# Editing a nanobody against a DUF4160 domain-containing protein

The target is a DUF4160 domain-containing protein from a Chloroflexota bacterium, possibly just one domain of it. Its largely hydrophobic binding site joins an N-terminal loop and strand to a C-terminal helix.

Target sequence: MPVVLRTRGYVFRFRAIDRSEPPHVHVNGNGGSAKVWLRPVRVAQQRGYSGRRIEEIRRIVQAHSADFEAAWFSFFAR

Starting nanobody: QVQLVETGGGLVQPGGSLRLSCTASGFTSDVFFMTWYRQAPGKQRELVAVINIETDMTNYTDSVRGRFTISRDNTKNMVYLQMNSLKPEDTAVYYCNVIPSSSWGQGTQVTVSS

Folding the sequences together gives this model.
């Protein structure tokens, strides 16, 4: 599973089973996990994060959304 | 912080070939992909090609698939773009970058004109 960013105690990655879904990233670390859509950036699911953590995650994903879409493009190539 | 320097651009006739090179200095274990983008006059920068540095999996935008090849040399922290069967529509400034992205370099101009 490719990691696309490590920052502030979070790890952002894709999962192979997600190929049929719209672009998104999975987040782990700092005591929780989340799924975040990229088009547009929106937290889909989460567990174990405070509202402050969720807003931090959303801002990180927004700031890196072009990178994450480029990586999604590579990961789900034929 | 990764520093990126693009070279290899030039003027070429339609149907011609060019090989672009990108030297990445300051490369760290936190870089996961290397990319090529291009920006034509009056247009937004667009992704052209991407390579996963762990697996060497690649992908390309549809307009260049089959004509362009991204590759890299991990011993030299270099990425290449072999561009074949060039068309006037490929005219642009070409930029490399990494994922997570760094500051953009100056790019290298590719001009395809008869």
């Amino acid at each position: 599973m490719p990691v696309v960013l490590r920052t502030r105690g979070y790890v952002f990655r894709f999962r192979a089973i997600d190929r049929s879904e719209p672009p998104h990233v999975h987040v782990n670390g700092n005591g929780g996990s989340a799924k975040v859509w990229l088009r547009p950036v929106r937290v889909a699911q989460q567990r174990g994060y405070s509202g402050r953590r969720i807003e931090e995650i959303r801002r990180i994903v927004q700031a890196h959304s072009a990178d994450f879409e480029a990586a999604w493009f590579s990961f789900f190539a034929r | 912080q990764v520093q990126l320097v693009e070279t290899g651009g030039g003027l070429v006739q339609p149907g011609g070939s060019l090989r672009l090179s990108c030297t990445a200095s300051g490369f760290t274990s936190d870089v996961f992909f290397m990319t090529w983008y291009r920006q034509a006059p009056g247009k937004q920068r667009e992704l052209v090609a991407v390579i996963n540095i762990e697996t060497d999996m690649t992908n390309y935008t549809d307009s260049v698939r089959g004509r362009f090849t991204i590759s890299r040399d991990n011993t030299k922290n270099m990425v290449y773009l072999q561009m074949n069967s060039l068309k006037p529509e490929d005219t642009a400034v070409y930029y490399c970058n990494v994922i997570p992205s760094s500051s953009w370099g100056q790019g290298t101009q590719v001009t395809v004109s008869s």

All structures and outcomes here are computed predictions, not laboratory measurements. Residues are numbered sequentially along each chain, without an antibody numbering scheme.

At the start, the binder's F32 lies against target V3 and V4, and its F33 spans target V4, A71 and S74. Binder L47, V50, N59, I99 and S101 line the helix. Each trial edits the running best, initially this nanobody.

## Trial 1: V98I+S101N

Q: What is the predicted consequence of V98I+S101N for target engagement?

A: Probably weaker engagement, so neither edit is kept. In CDR3, V98 has no lasting target contact, while S101 hydrogen-bonds to target D67 through both backbone and side chain. The variant has no reliable pose. Asparagine may fit D67 less well, but either edit could be responsible.

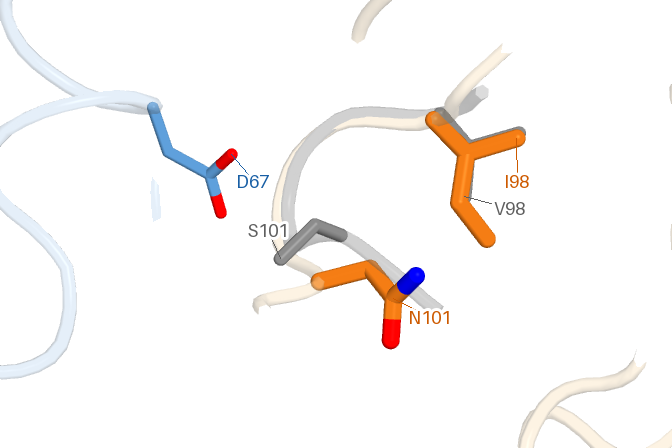
V98I+S101N near target D67, with old side chains gray, new ones orange and target residues blue. The close-ups each come from a single predicted structure, whose polar contacts are dashed; the text follows the consensus of the predictions, so the two can differ.

## Trial 2: P100G

Q: Does the binder bind the target better with P100G?

A: No, predicted binding is worse, and the edit is dropped. P100 in CDR3 rests against target L5. Glycine removes the ring and may loosen the loop in this design, though the variant's placement is too uncertain to tell.

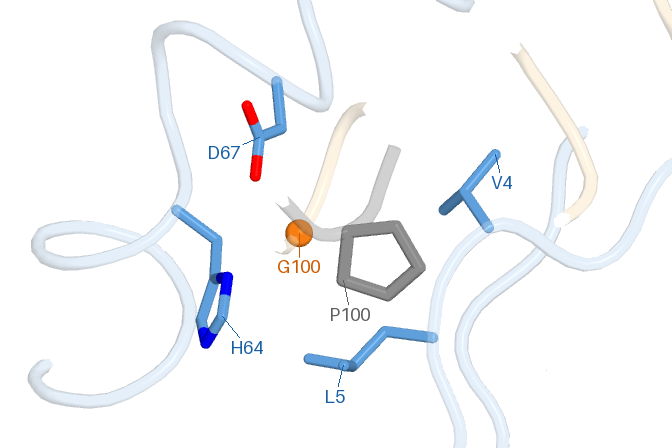
P100G laid onto the earlier pose, beside target V4, L5, H64 and D67.

## Trial 3: F32L+V50F

Q: Where does F32L+V50F stand relative to the running best?

A: Far behind in predicted binding, so both edits are discarded. F32 in CDR1 covers target V3 and V4, and V50 in CDR2 meets target F73 and S74. No dependable pose remains. Leucine may cover too little, or phenylalanine may crowd the helix.

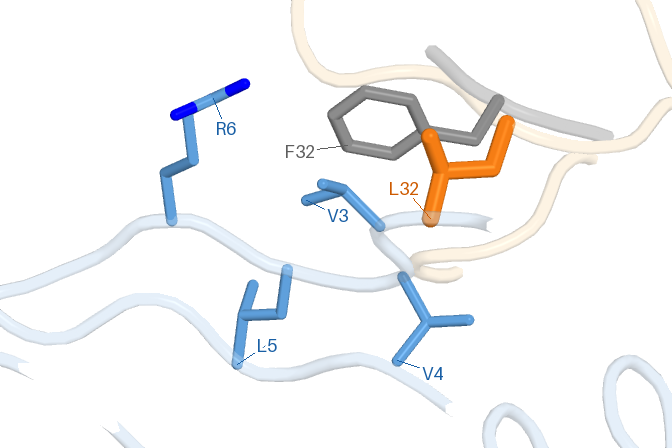
F32L laid onto the earlier pose, beside target V3, V4, L5 and R6.

## Trial 4: F32M

Q: Is F32M better, worse, or the same as the running best?

A: Far worse, by prediction, so the starting design stays. The variant cannot be placed reliably. Methionine is hydrophobic, but its flexible chain apparently cannot replace the flat ring against target V3 and V4.

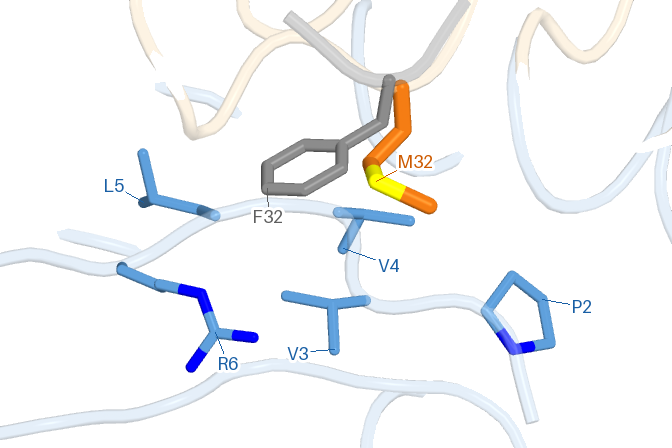
F32M laid onto the earlier pose, beside target P2 through R6.

## Trial 5: T58E+S101T

Q: Predict the consequence of T58E+S101T for target engagement.

A: Probably much weaker engagement, and the pair is dropped. T58 in CDR2 has no consistent target contact, whereas S101 bonds to target D67. An added methyl group might disturb those bonds, or the new charge might be unfavorable. With no clear pose, the cause stays open.

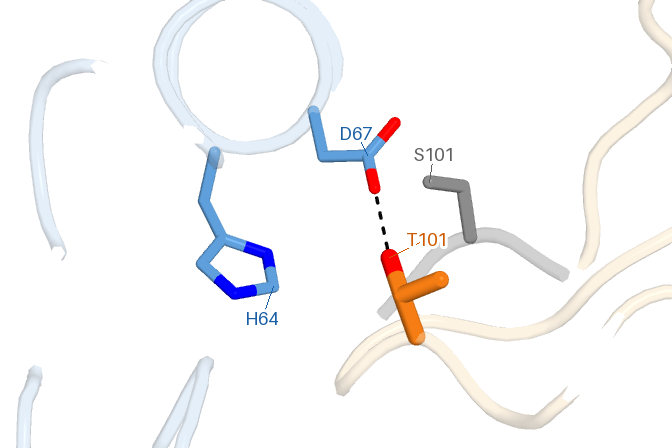
S101T beside target H64 and D67.

## Trial 6: M57G

Q: Does the binder bind the target better with M57G?

A: Yes, predicted binding is better, making this the running best. M57 in CDR2 only grazes target S74 and F75, and glycine only grazes S74 and A77, but the binder shifts. Its F33 gains target F14 and F75, its F32 trades target V4 for P2, and its framework L47 leaves target A70 and F73. Removing the long side chain may let F33 settle among the target's aromatic rings.

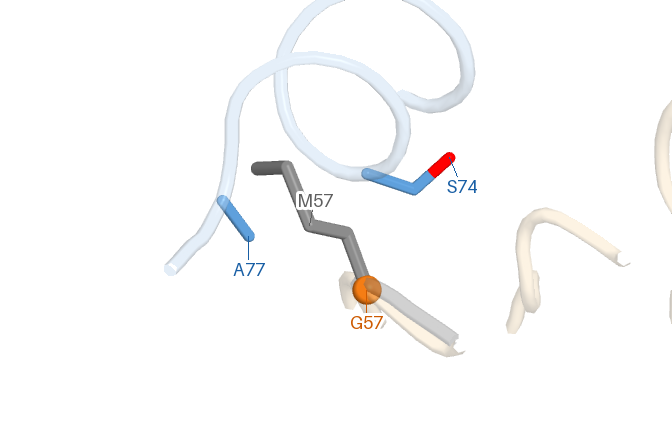
M57G near target S74 and A77, with the old binder laid onto the new pose.

## Trial 7: N59L

Q: Where does N59L stand relative to the running best?

A: Far behind in the prediction, so N59 stays. This CDR2 residue lies against target A70, F73 and S74, and the leucine variant finds no convincing pose. A polar amide may suit this serine-containing stretch of helix better than a branched hydrocarbon.

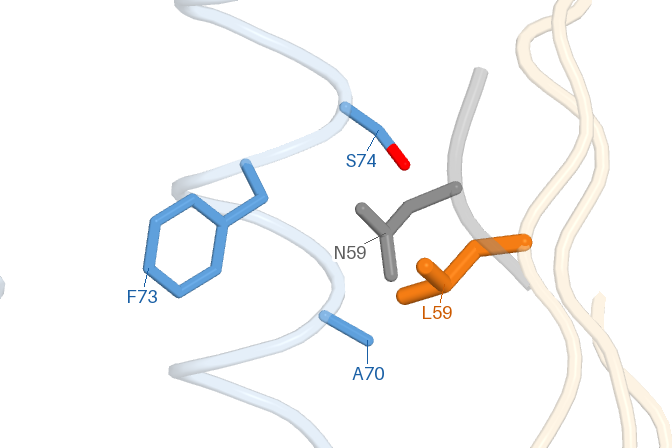
N59L beside target A70, F73 and S74.

## Trial 8: F32L+T58I

Q: Is F32L+T58I better, worse, or the same as the running best?

A: Predicted binding is far worse, and neither edit is kept. Binder F32 now covers target P2 and V3, while T58 just brushes target F73, S74 and A77. The variant's pose is uncertain. Losing the ring is a plausible cause, but T58I may contribute.

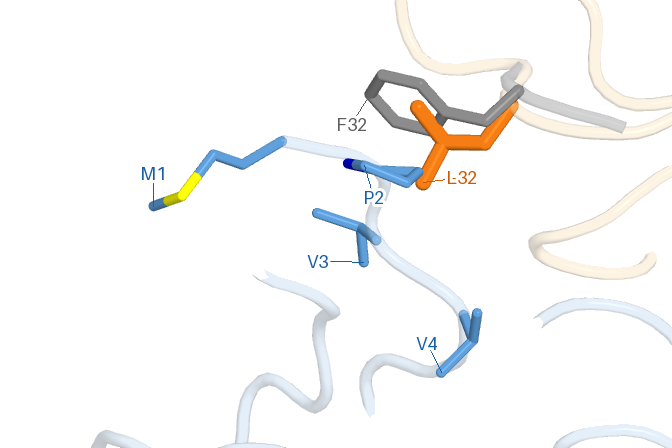
F32L laid onto the earlier pose, beside target M1 through V4.

## Trial 9: N52D

Q: What is the predicted consequence of N52D for target engagement?

A: Probably much weaker engagement, so the edit is discarded. N52 in CDR2 sits against target F75, and aspartate leaves no trustworthy pose. The size hardly changes, which suggests a cost for burying negative charge beside a hydrophobic ring.

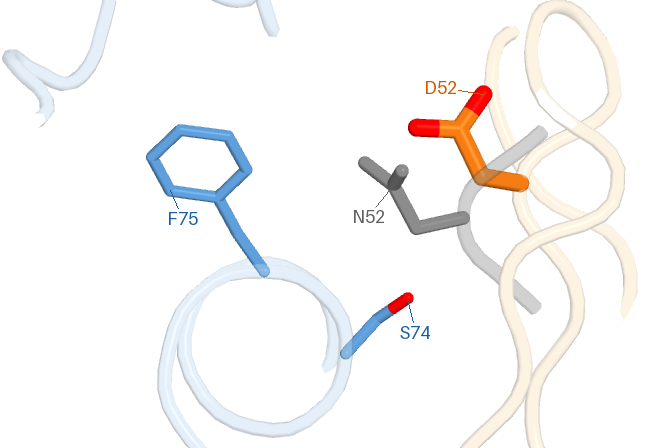
N52D beside target S74 and F75.

## Trial 10: F32L+F33V

Q: Does the binder bind the target better with F32L+F33V?

A: No, it is predicted to bind far worse, and both rings stay. Binder F32 covers target P2 and V3, while F33 nestles among target P2, V4, F14, A71 and F75. The variant has no settled placement. Smaller side chains probably leave this patch underfilled, though the two effects cannot be separated.

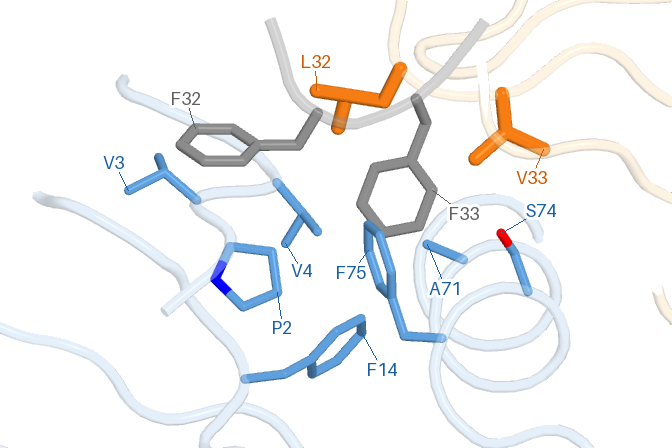
F32L+F33V among target P2, V3, V4, F14, A71, S74 and F75.

## Trial 11: G57D+P100E

Q: Where does G57D+P100E stand relative to the running best?

A: Far behind in computed binding, so the pair is dropped. Binder G57 skims target S74 and A77, and P100 now rests on target V3. No reliable pose emerges. Both edits bring negative charge to uncharged surfaces, and either might be costly.

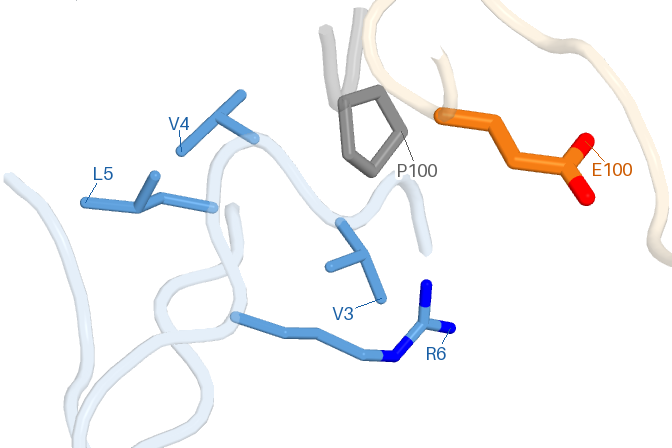
P100E laid onto the earlier pose, beside target V3, V4, L5 and R6.

## Trial 12: F32M

Q: With G57 in place, is F32M better, worse, or the same as the running best?

A: Far worse again, by prediction, and it is not kept. The ring's partners are now target P2 and V3, yet methionine still yields no clear pose. Hydrophobicity alone seems insufficient here.

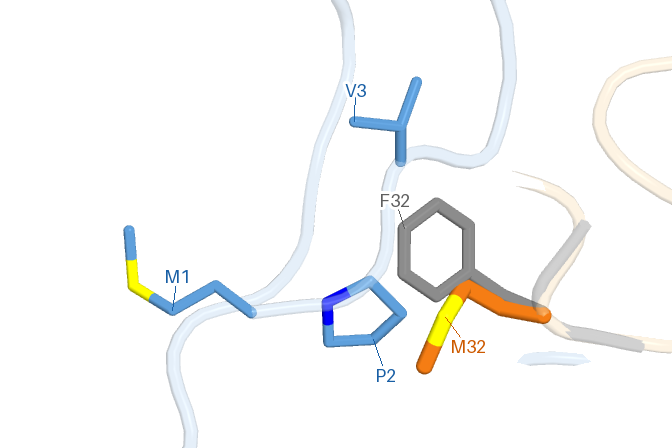
F32M beside target M1, P2 and V3.

## Trial 13: V50L

Q: Predict the consequence of V50L for target engagement.

A: Probably much weaker engagement, so valine stays. Binder V50 fits against target A70 and S74, a helical turn apart. Leucine's extra reach may hold the binder off the helix, although no dependable pose is available to show it.

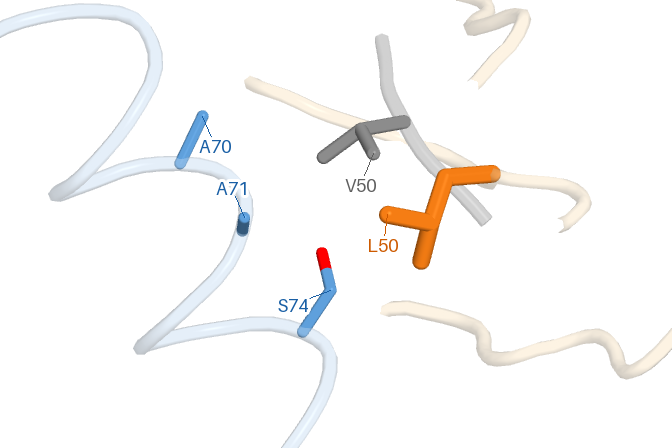
V50L beside target A70, A71 and S74.

## Trial 14: N52A

Q: Does the binder bind the target better with N52A?

A: Yes, far better in the prediction, and N52A joins M57G in the running best. Alanine keeps the contact with target F75. Binder E54 and T55 now also reach F75, with T55 hydrogen-bonding to its backbone, while binder F33 loses target V4. A small nonpolar side chain plausibly suits the ring and lets CDR2 close around it.

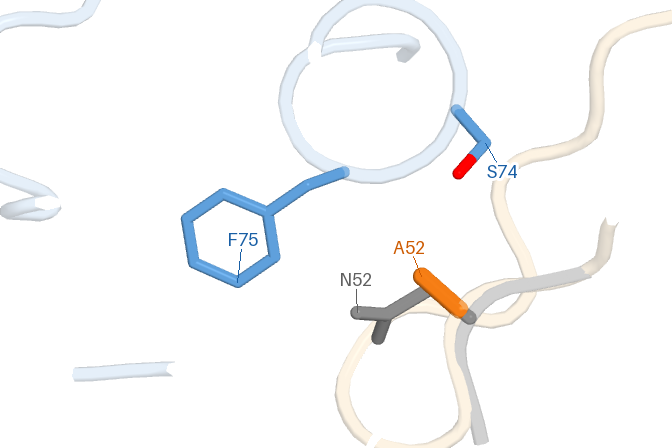
N52A beside target S74 and F75.

## Trial 15: A52Y

Q: Where does A52Y stand relative to the running best?

A: Far behind in predicted binding, so alanine stays. Its contact with target F75 gives way to an uncertain pose. Tyrosine could in principle stack on that ring, but there is probably too little room.

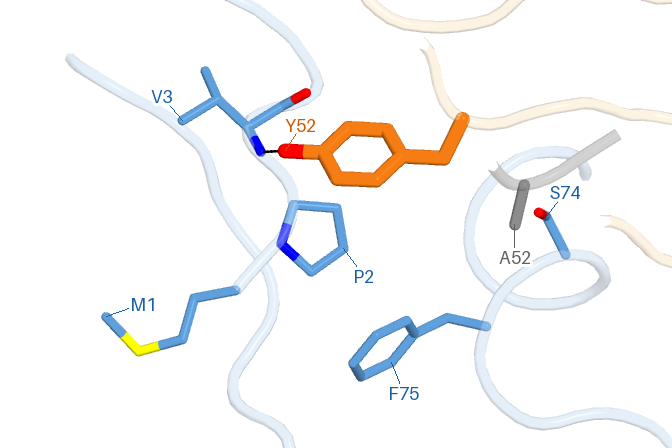
A52Y near target M1, P2, V3, S74 and F75.

## Trial 16: F32N+P100G

Q: Is F32N+P100G better, worse, or the same as the running best?

A: Better, by prediction, and both edits are carried forward. Binder N32 keeps the contact with target P2 and replaces packing against V3 with a hydrogen bond to its backbone, which leucine and methionine side chains cannot donate. G100 gives up target V3 and lightly touches L5 and H64.

Elsewhere, binder F33 regains target V4, A52 adds target S74, and I99 adds target D67. Target F75 loses its contact with E54 and its hydrogen bond with T55. The new bond at position 32 may compensate for the ring while glycine lets CDR3 adjust. P100G alone fares worse in the starting design, but that background differs, so neither edit earns sole credit.

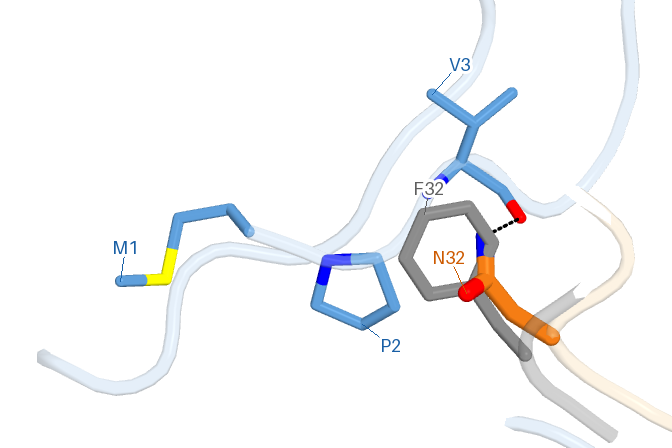
F32N beside target M1, P2 and V3.

## Trial 17: I99R

Q: What is the predicted consequence of I99R for target engagement?

A: Probably much weaker engagement, and the edit is dropped. I99 in CDR3 lies against target D67 and F68. Arginine forms a salt bridge with D67 and a hydrogen bond to the backbone of target V4, but the binder moves. Its F33 gains target A70 and S74, and its Y37 bonds to the backbone of target A66. Meanwhile, N32 and F33 both lose target P2, and N32 loses its bond to V3. The new contacts apparently cannot repay these losses.

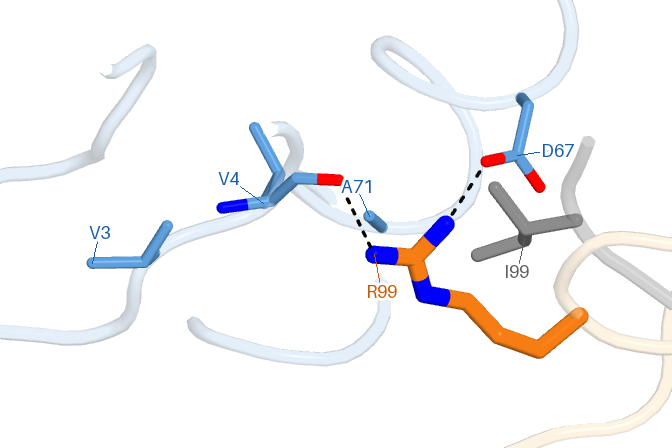
I99R near target V3, V4, D67 and A71, with the old binder laid onto the new pose.

## The final design

The overall best carries F32N+N52A+M57G+P100G. It is predicted to bind far better than the start, and its interface is modelled with confidence.

Final sequence: QVQLVETGGGLVQPGGSLRLSCTASGFTSDVNFMTWYRQAPGKQRELVAVIAIETDGTNYTDSVRGRFTISRDNTKNMVYLQMNSLKPEDTAVYYCNVIGSSSWGQGTQVTVSS

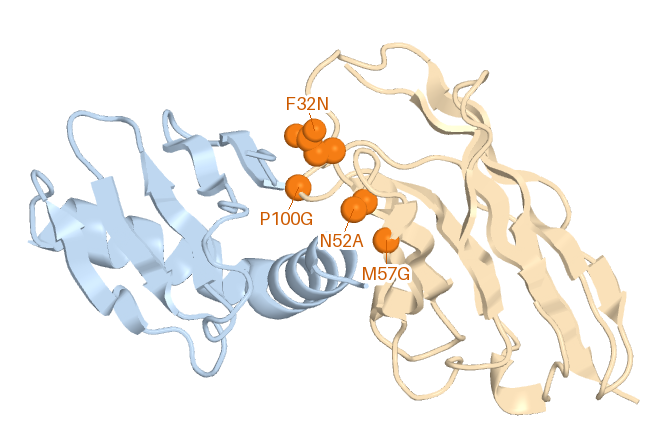
The whole final complex, with the target pale blue, the binder pale orange and side chains that differ from the start as orange spheres.

## What this target wants from a binder

The predictions favor an aromatic F33 at the center, among target P2, V4, F14, A71 and F75. Along the helix, they favor a compact V50, a polar N59 and a hydrophobic I99, with framework Y37 hydrogen-bonding to target D67. CDR2 does best with alanine at 52, against target F75, and glycine at 57. Position 32 can meet the target's N-terminal loop with phenylalanine, but the best design uses a backbone-bonding asparagine together with G100.

The predictions argue against extra bulk at 50, aspartate or tyrosine at 52, methionine at 32, leucine at 59 and arginine at 99, despite its salt bridge. Leucine at 32, valine at 33, acidic residues at 57 and 100, and changes to T58, V98 or S101 also look unfavorable, though that evidence comes only from paired edits.